# Reading an antibody interface, mutation by mutation

The starting design is an antibody Fv whose heavy chain (HC) and light chain (LC) both rest on the target, a bacterial methylated-DNA-[protein]-cysteine S-methyltransferase DNA binding domain-containing protein. All structures and outcomes here are model predictions, plausible but untested by experiment.

Target sequence: MPTVSPSIRQKIYALVSRIPEGTVATYGQIAERVGMGPRQVGRALAEMPKGVACPWHRVINARGEVSLRSGSKVAHLKQQRLLEREGVVFRNGRVDLEVYRWHPDV

Starting design: VH: EVQLVESGGDLVKPGGSLKLSCAASGFTFSDYWMSWVRQTPDKRLEWVATIGQESGTTYYPDSVKGRFTISRDNAKNTLYLQMSSLKSEDSAMYYCARADQELGMVLAYWGQGTLVTVSA VL: DIVMTQSPSSLTVTAGEKVTMSCTSSQSILSSGLGINFLTWYQQKPGQPPKVLIYWASKRYSGVPDRFTGSGSGTDFTLTISSVQAEDLAVYYCQNSYKFRLTFGGGTKLELK

Computed backbone of the complex, before any changes:
């Protein structure tokens, strides 16, 4: 699988860093604004270098669910706990995007 | 064991400024969203400001937006409210409250309040 | 913002009576996806700050007696005290917190004969 270019990766990280605490964005929202596919956004976030301060945990799937970054249930639970500490309520592993979706207009 | 102690309430003239403080103890301050809520003389409650764990995450009602600034110093376990352009309708008892944000902004712990009076 | 309206503004009852008070929001505060209403009930006794009774419209907060019951959904909510006791003298407030914006009802004052 080809990697996401460094310049596109930096655009993804910069945009994700704008997501406020207590809100979430879908992979599709990020993808649309950077001109990429949602899977490529997910890959860029999964491949994020150590030391990059990016709130990757605020990006979730279109069903309102956290995604496994490494195929590990530990990483899945960590993402949900980070969001819960930010005031995002989960029920049955899902959030309500009507309530928590980030709307980054201008 | 959770304690929230507000201070800095005073008598001020319209157009004046005032900075309130809330000292927190008995919990890990940096883990919690914090709010200011005021109670006017007619006993109505009015939300004033909220700050997330990150100082950049703030919410205000329109009635105070642009005039009030909520901030926090996690190293000092202290919440602040900077008030400017004060009006007579800002006169109230100001409460500091700790949110249980995991339950959707349930304000489970409140201080005893500090009184702000705005009068000519 | 979402306006919360409480009624009645006051009630006078005898100890042991059942009390019902209402809270209405100007817009739905139900998350249908979560099945949760972002509604909290507070009790404020004289000289004290408010204390949480009920969250998510119907869940009793820790330590709240069984006589307090919250119900309703969407825009119409009710707090019921099944048998009022002397220590229940207070003002009761409902609070919306939909999308992290907090608005309070005007309160219902409960007085005992």
């Amino acid at each position: 699988m080809p990697t996401v270019s460094p310049s596109i990766r930096q655009k993804i990280y910069a945009l994700v860093s704008r997501i406020p605490e207590g809100t979430v964005a879908t992979y599709g929202q990020i993808a649309e604004r950077v001109g990429m596919g949602p899977r490529q956004v997910g890959r860029a976030l999964a491949e994020m270098p150590k030391g990059v301060a990016c709130p990757w945990h605020r990006v979730i799937n279109a069903r309102g669910e956290v995604s496994l970054r490494s195929g590990s249930k530990v990483a899945h639970l960590k993402q949900q706990r980070l969001l819960e500490r930010e005031g995002v309520v989960f029920r049955n592993g899902r959030v309500d995007l009507e309530v928590y979706r980030w709307h980054p207009d201008v | 064991e959770v304690q929230l102690v507000e201070s800095g309430g005073d008598l001020v003239k319209p157009g004046g400024s005032l900075k309130l403080s809330c000292a927190a103890s008995g919990f890990t301050f940096s883990d919690y969203w914090m709010s200011w809520v005021r109670q006017t003389p007619d006993k109505r409650l009015e939300w004033v400001a909220t700050i997330g764990q990150e100082s950049g995450t703030t919410y205000y009602p329109d009635s105070v937006k642009g005039r009030f600034t909520i901030s926090r110093d996690n190293a000092k376990n202290t919440l602040y409210l900077q008030m400017s352009s004060l009006k007579s309708e800002d006169s109230a008892m100001y409460y500091c409250a700790r949110a249980d944000q995991e339950l959707g902004m349930v304000l489970a712990y409140w201080g005893q309040g500090t009184l702000v009076t705005v009068s000519a | 913002d979402i306006v919360m309206t409480q009624s009645p503004s006051s009630l006078t009852v005898t100890a042991g009576e059942k009390v019902t008070m209402s809270c209405t929001s100007s817009q739905s505060i139900l998350s249908s996806g979560l099945g949760i209403n972002f509604l909290t009930w507070y009790q404020q006794k004289p000289g004290q700050p408010p204390k949480v009774l009920i969250y998510w419209a119907s869940k009793r907060y820790s330590g709240v007696p069984d006589r307090f019951t919250g119900s309703g959904s969407g825009t119409d909510f009710t707090l019921t005290i099944s048998s009022v006791q002397a220590e229940d003298l207070a003002v009761y407030y409902c609070q919306n917190s939909y999308k992290f914006r907090l608005t309070f009802g005007g309160g219902t004052k409960l007085e005992l004969k």

Numbering runs sequentially along each chain. Binder residues are marked HC or LC, and unmarked residues belong to the target. The HC loops meet Glu21 and Arg58, along with the helical stretch from Glu84 to Glu86. The LC covers the loop around Val89, Arg91 and Asp96, and reaches Val99 and Tyr100. Each round is compared with the parent, the best design so far.

## Round 1: asparagine in place of LC Ser31

Does this mutation strengthen the hold on the target? No, predicted binding is much weaker. The serine, in CDR-L1, hydrogen-bonds to Asp96, whereas the variant has no reliable pose. Asparagine can also form hydrogen bonds, so its extra bulk may be the problem.

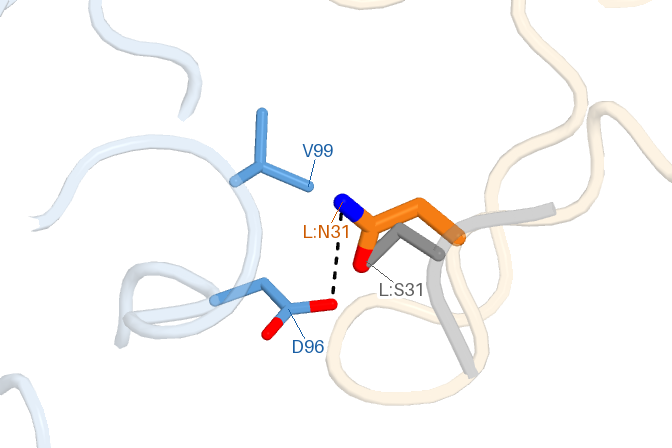
Asparagine in place of LC Ser31 near Asp96 and Val99, with the old side chain gray, the new one orange and target residues blue. Only one of the repeated predictions is pictured each time, with dashes for its possible hydrogen bonds; the text counts only contacts that most of the models share.

## Round 2: glycine in place of HC Leu103, asparagine in place of LC Leu34

Does binding go down after these mutations? Yes, it is predicted to fall. HC Leu103 only grazes Val89, but LC Leu34 lies against Val89, Arg91, Val95 and Asp96. The variant cannot be placed with confidence. Losing that nonpolar packing is a plausible cause, though the glycine may contribute.

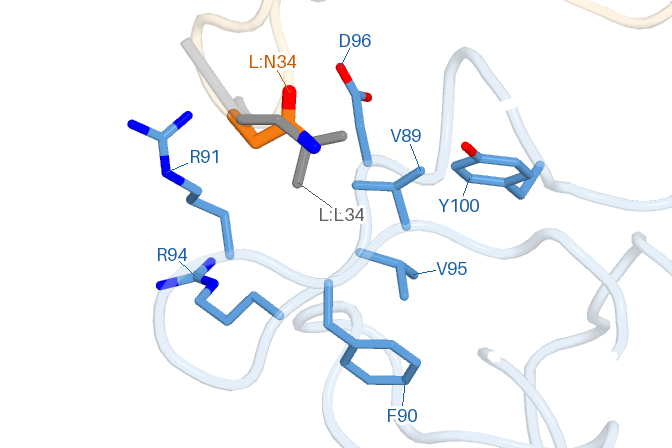
Asparagine in place of LC Leu34, overlaid on the parent's pose near Val89, Arg91 and Asp96.

## Round 3: leucine in place of LC Phe38

Is this variant the better binder? No, it is predicted to be far worse. The phenylalanine rests on Val99, and with leucine no convincing pose emerges. Leucine is also nonpolar, which suggests that the ring's reach or flat shape matters.

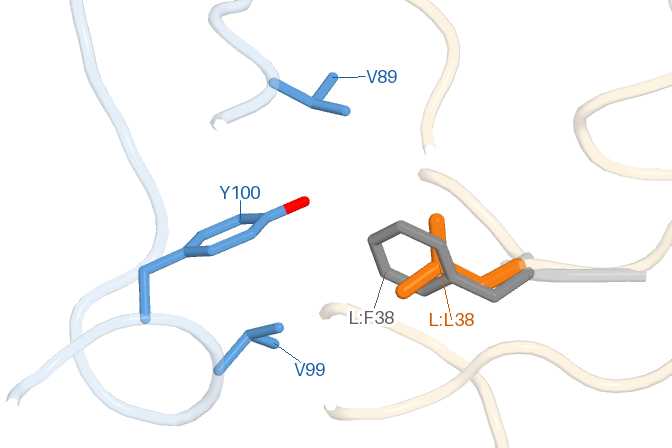
Leucine in place of LC Phe38, with Val89, Val99 and Tyr100.

## Round 4: histidine in place of LC Phe100

Does histidine tighten the grip? No, modelled binding stays roughly level, and the parent is kept. Like the phenylalanine, this CDR-L3 ring covers Gly22, Gly87 and Tyr100. It adds a hydrogen bond to the Gly22 backbone, perhaps offset by the cost of burying a more polar ring.

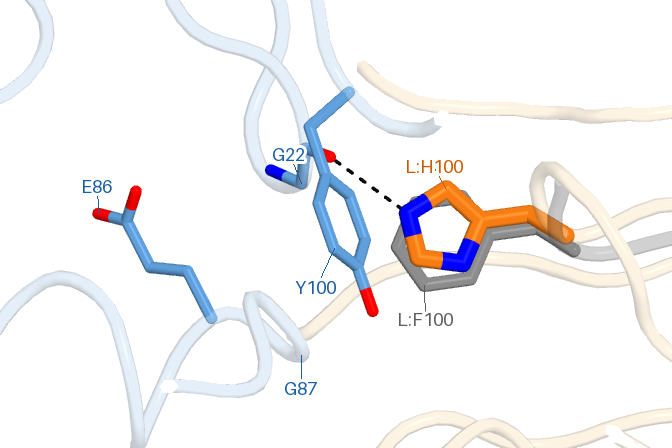
Histidine in place of LC Phe100, with Gly22, Gly87 and Tyr100.

## Round 5: tryptophan in place of LC Leu34, tyrosine in place of LC Phe100

Does this pair reduce binding? Yes, predicted binding drops sharply. Both original residues pack against the target, and with larger replacements the pose becomes uncertain. Crowding is a reasonable guess, but it could arise at either site.

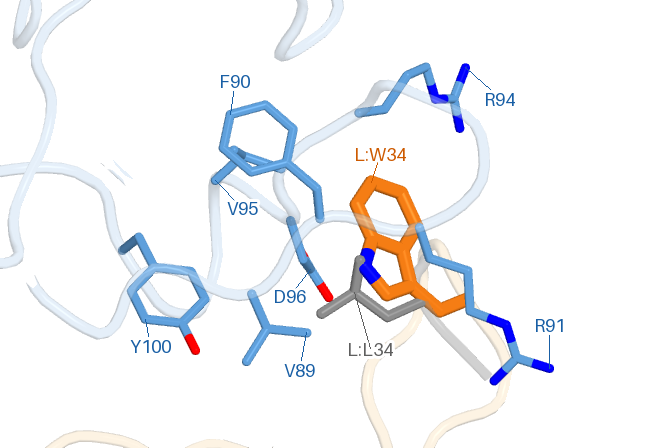
Tryptophan in place of LC Leu34, with Val89, Arg91, Val95 and Asp96.

## Round 6: histidine in place of HC Glu54

Is the histidine variant the stronger binder? No, it is predicted to be comparable, and the parent stays. The glutamate, in CDR-H2, forms a salt bridge with Arg58 but sits near the like charge of Glu21. Histidine merely brushes Glu21, so the lost attraction and the relieved repulsion may cancel.

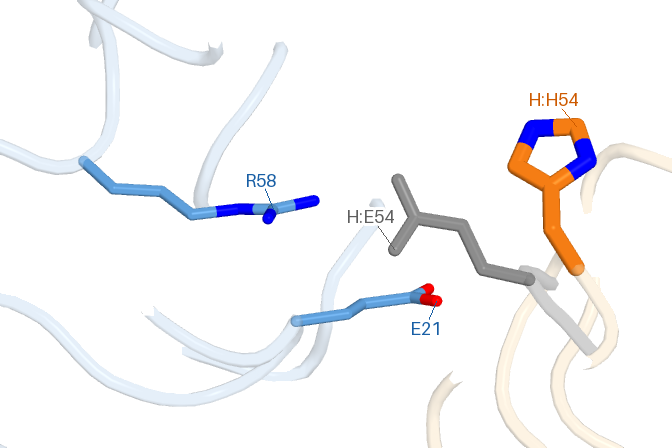
Histidine in place of HC Glu54, with Glu21 and Arg58.

## Round 7: aspartate in place of HC Trp33

Does aspartate strengthen the hold? No, computed binding is far weaker, with no dependable pose. The tryptophan, in CDR-H1, hydrogen-bonds to Glu21 and packs against Glu21, Gly22 and Glu86. Aspartate offers little packing surface and is probably repelled by both glutamates.

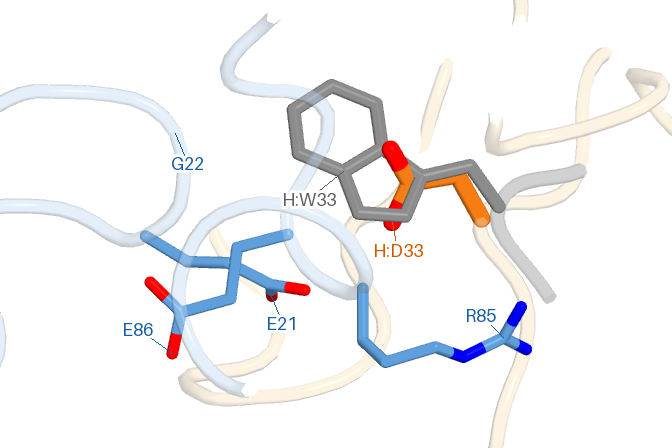
Aspartate in place of HC Trp33, overlaid on the parent's pose near Glu21 and Glu86.

## Round 8: valine in place of HC Gly52

Does binding fall with valine here? Yes, it is predicted to fall steeply, and the model finds no settled pose. The glycine's faint contact with Glu21 does not explain this. A branched side chain may crowd the site or distort CDR-H2.

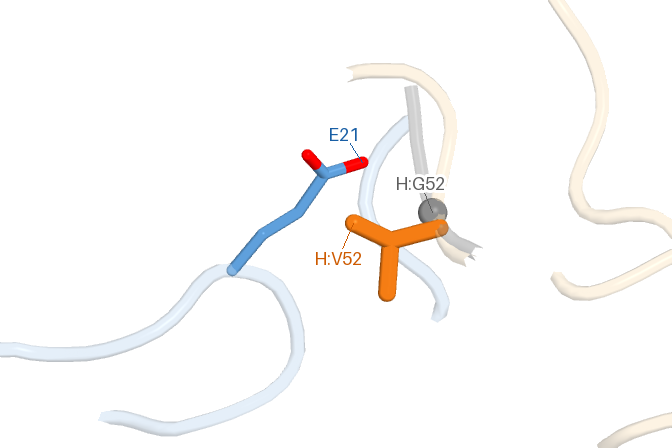
Valine in place of HC Gly52, beside Glu21.

## Round 9: isoleucine in place of HC Gln53, tyrosine in place of LC Phe38

Is this double variant the better binder? Yes, it is predicted to be better, and it becomes the parent. The isoleucine gives up glutamine's side-chain hydrogen bonds to Glu21 and the Arg85 backbone. It keeps its own backbone bond to Glu21 and packs against both residues.

The tyrosine keeps a ring on Val99 and adds a hydrogen bond to Asp96, a natural partner for a hydroxyl. Elsewhere, HC Asp31 gains a salt bridge with Arg85. Neither mutation can be credited alone.

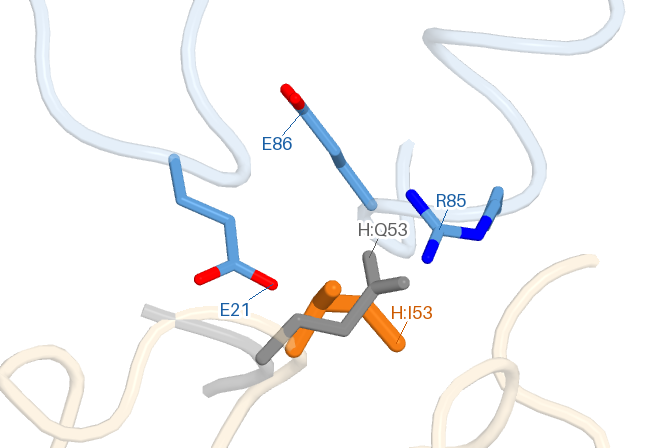
Isoleucine in place of HC Gln53, with Glu21, Arg85 and Glu86.

## Round 10: serine in place of LC Leu34, tyrosine in place of LC Lys99

Do these mutations strengthen binding? No, it is expected to weaken. The serine keeps the backbone bond to Arg91 and gains a hydrogen bond to Asp96, but loses leucine's packing on Arg94 and Val95. The tyrosine extends lysine's contact with Val99 to Thr23 and Tyr100. The lost packing may outweigh these gains, though either mutation could be responsible.

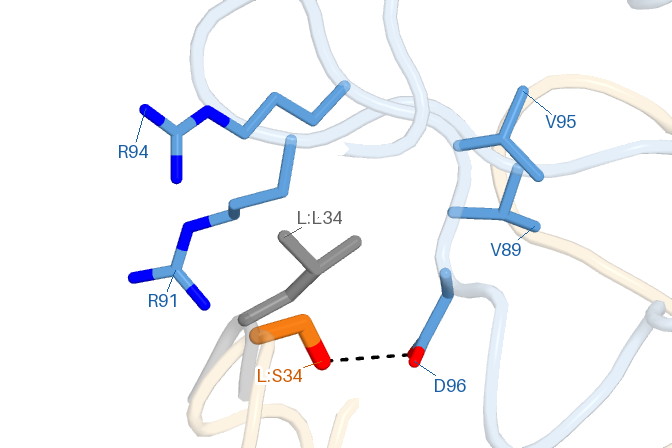
Serine in place of LC Leu34, with Arg91, Arg94, Val95 and Asp96.

## Round 11: lysine in place of HC Glu102

Does reversing this charge lower binding? No, predicted binding rises, and the lysine is carried forward. Both side chains pack against Glu84 from CDR-H3, and no new salt bridge appears. The likely benefit is a positive charge replacing a negative one beside an acidic residue.

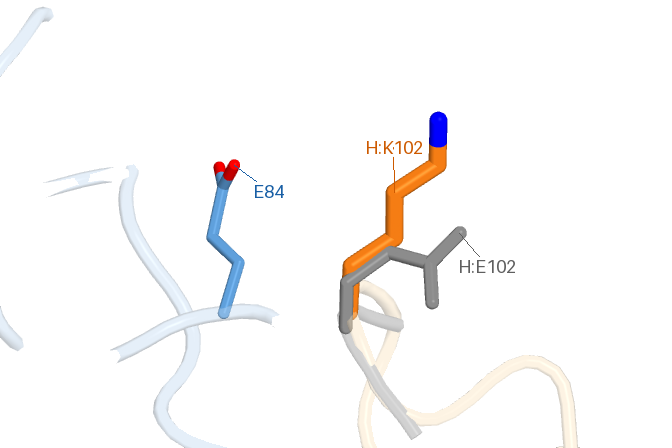
Lysine in place of HC Glu102, beside Glu84.

## Round 12: leucine in place of HC Trp33

Is the leucine variant the better binder? Yes, it is predicted to be better, and it becomes the parent. Leucine loses tryptophan's contacts with Glu21 but still packs on Glu86. HC Ile53 now reaches Glu86, and HC Gln101 bonds to the Glu84 backbone. A smaller nonpolar residue may let the loops settle without the repulsion suspected for aspartate.

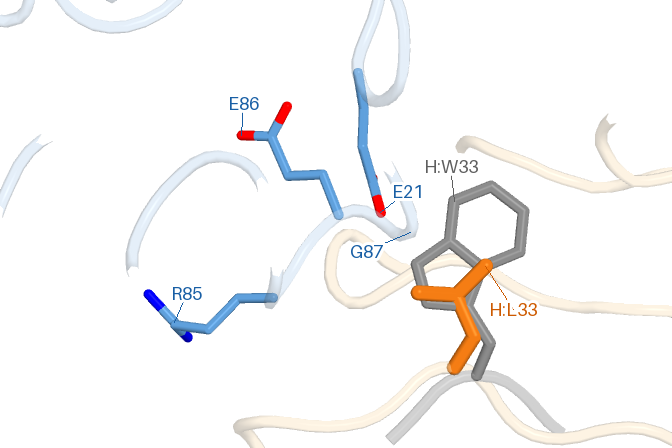
Leucine in place of HC Trp33, with Glu21, Arg85 and Glu86.

## Round 13: glutamate in place of LC Leu34, phenylalanine in place of LC Gly35

Does this pair improve the hold? No, modelled binding is much weaker. Leucine touches Arg91, Arg94 and Asp96, while glutamate makes no lasting contact. The phenylalanine only retains glycine's backbone bond to Arg91. Repulsion from Asp96 or strain from replacing the glycine could each play a part.

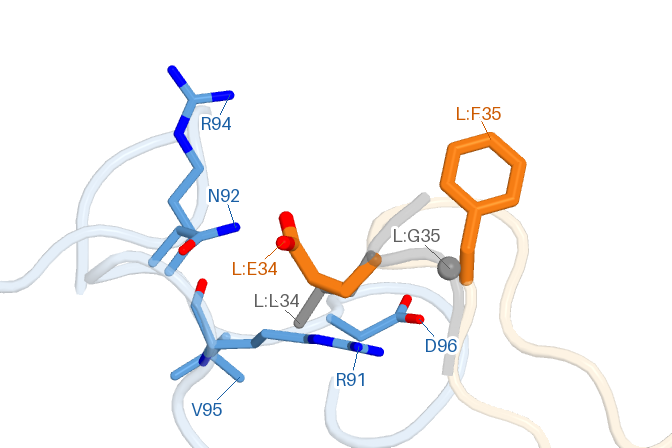
Glutamate in place of LC Leu34 and phenylalanine in place of LC Gly35, with Arg91, Arg94 and Asp96.

## Round 14: leucine in place of LC Tyr38

Does binding decline with this mutation? Yes, the predicted decline is large, and no trustworthy pose remains. The tyrosine packs on Val89, Asp96 and Val99 and hydrogen-bonds to Asp96. Leucine has now fared badly against both aromatic residues, which points to a need for the ring.

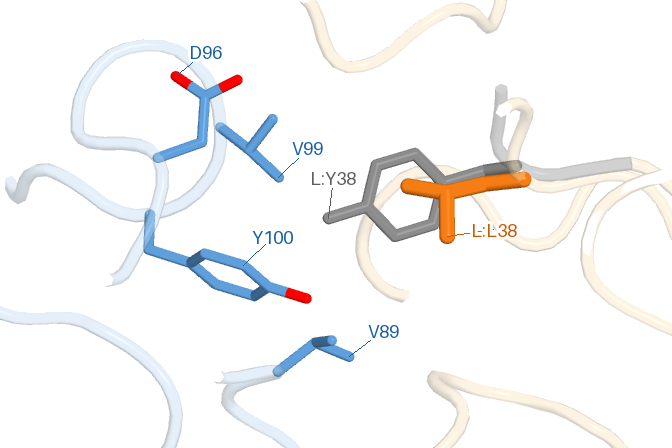
Leucine in place of LC Tyr38, with Val89, Asp96 and Val99.

## Round 15: glycine in place of HC Ser55

Is the glycine variant the stronger binder? No, it is predicted to be comparable, so the serine stays. Neither residue makes steady contact with the target. Nearby, HC Glu54 loses its salt bridge with Arg58, again at little apparent cost.

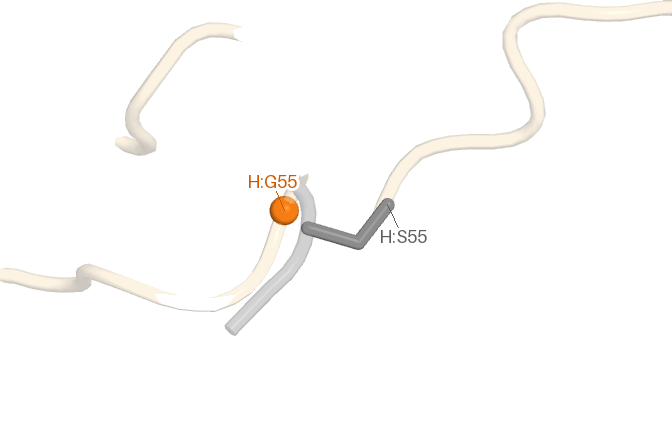
Glycine in place of HC Ser55, with no target residue close enough to be drawn.

## Round 16: asparagine in place of HC Thr57, aspartate in place of LC Phe100

Do these mutations strengthen the grip? No, predicted binding weakens. The asparagine preserves threonine's hydrogen bond and packing with Glu21, whereas the aspartate loses the ring's contacts with Gly22, Gly87 and Tyr100. That makes the aspartate the likelier cause, although it is not tested alone.

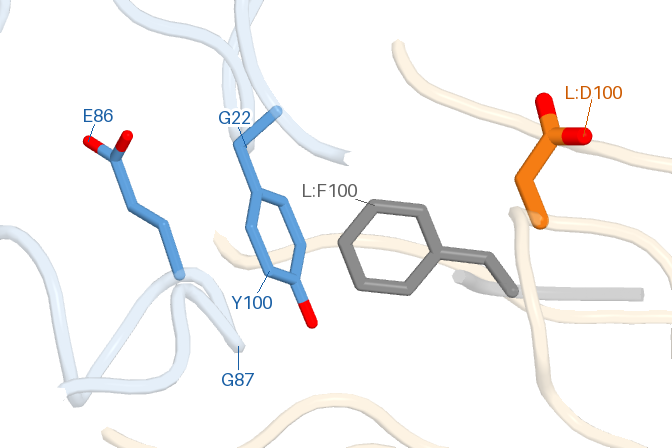
Aspartate in place of LC Phe100, with Gly22, Gly87 and Tyr100.

## The final design

The best design comes from round 12 and carries HC Leu33, HC Ile53, HC Lys102 and LC Tyr38. It is predicted to bind far better than the start, with a confidently modelled interface.

Final sequence: VH: EVQLVESGGDLVKPGGSLKLSCAASGFTFSDYLMSWVRQTPDKRLEWVATIGIESGTTYYPDSVKGRFTISRDNAKNTLYLQMSSLKSEDSAMYYCARADQKLGMVLAYWGQGTLVTVSA VL: DIVMTQSPSSLTVTAGEKVTMSCTSSQSILSSGLGINYLTWYQQKPGQPPKVLIYWASKRYSGVPDRFTGSGSGTDFTLTISSVQAEDLAVYYCQNSYKFRLTFGGGTKLELK

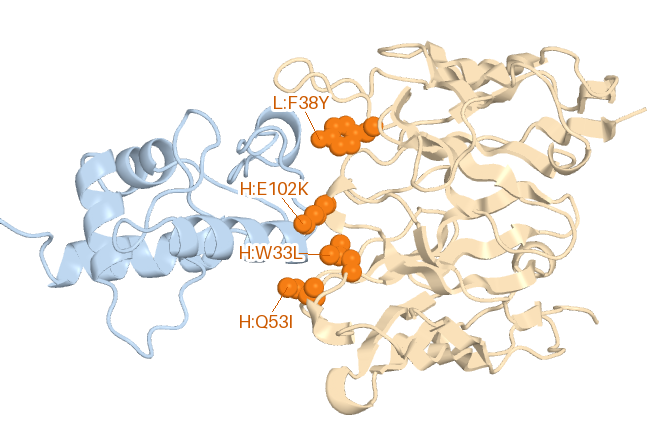
The final complex, with the target pale blue, the binder pale orange and side chains that differ from the start as orange spheres.

## What this target wants

Around Glu21 and Glu84 to Glu86, the predictions favor leucine at HC 33 and lysine at HC 102 over acidic residues. Isoleucine at HC 53 suits the same patch, though it is tested only alongside LC Tyr38. HC Asp31 supplies a charge partner for Arg85, while HC 54 and HC 55 tolerate the substitutions tried.

On the LC side, they favor an aromatic ring at LC 38 against Val99, with tyrosine also bonding to Asp96. A ring likewise suits LC 100, over Gly22, Gly87 and Tyr100. Leucine appears best kept at LC 34 beside Arg91, although every replacement comes with a second mutation.

The predictions argue against enlarging LC Ser31 or HC Gly52, removing the ring at LC 38, or placing negative charge at HC 33.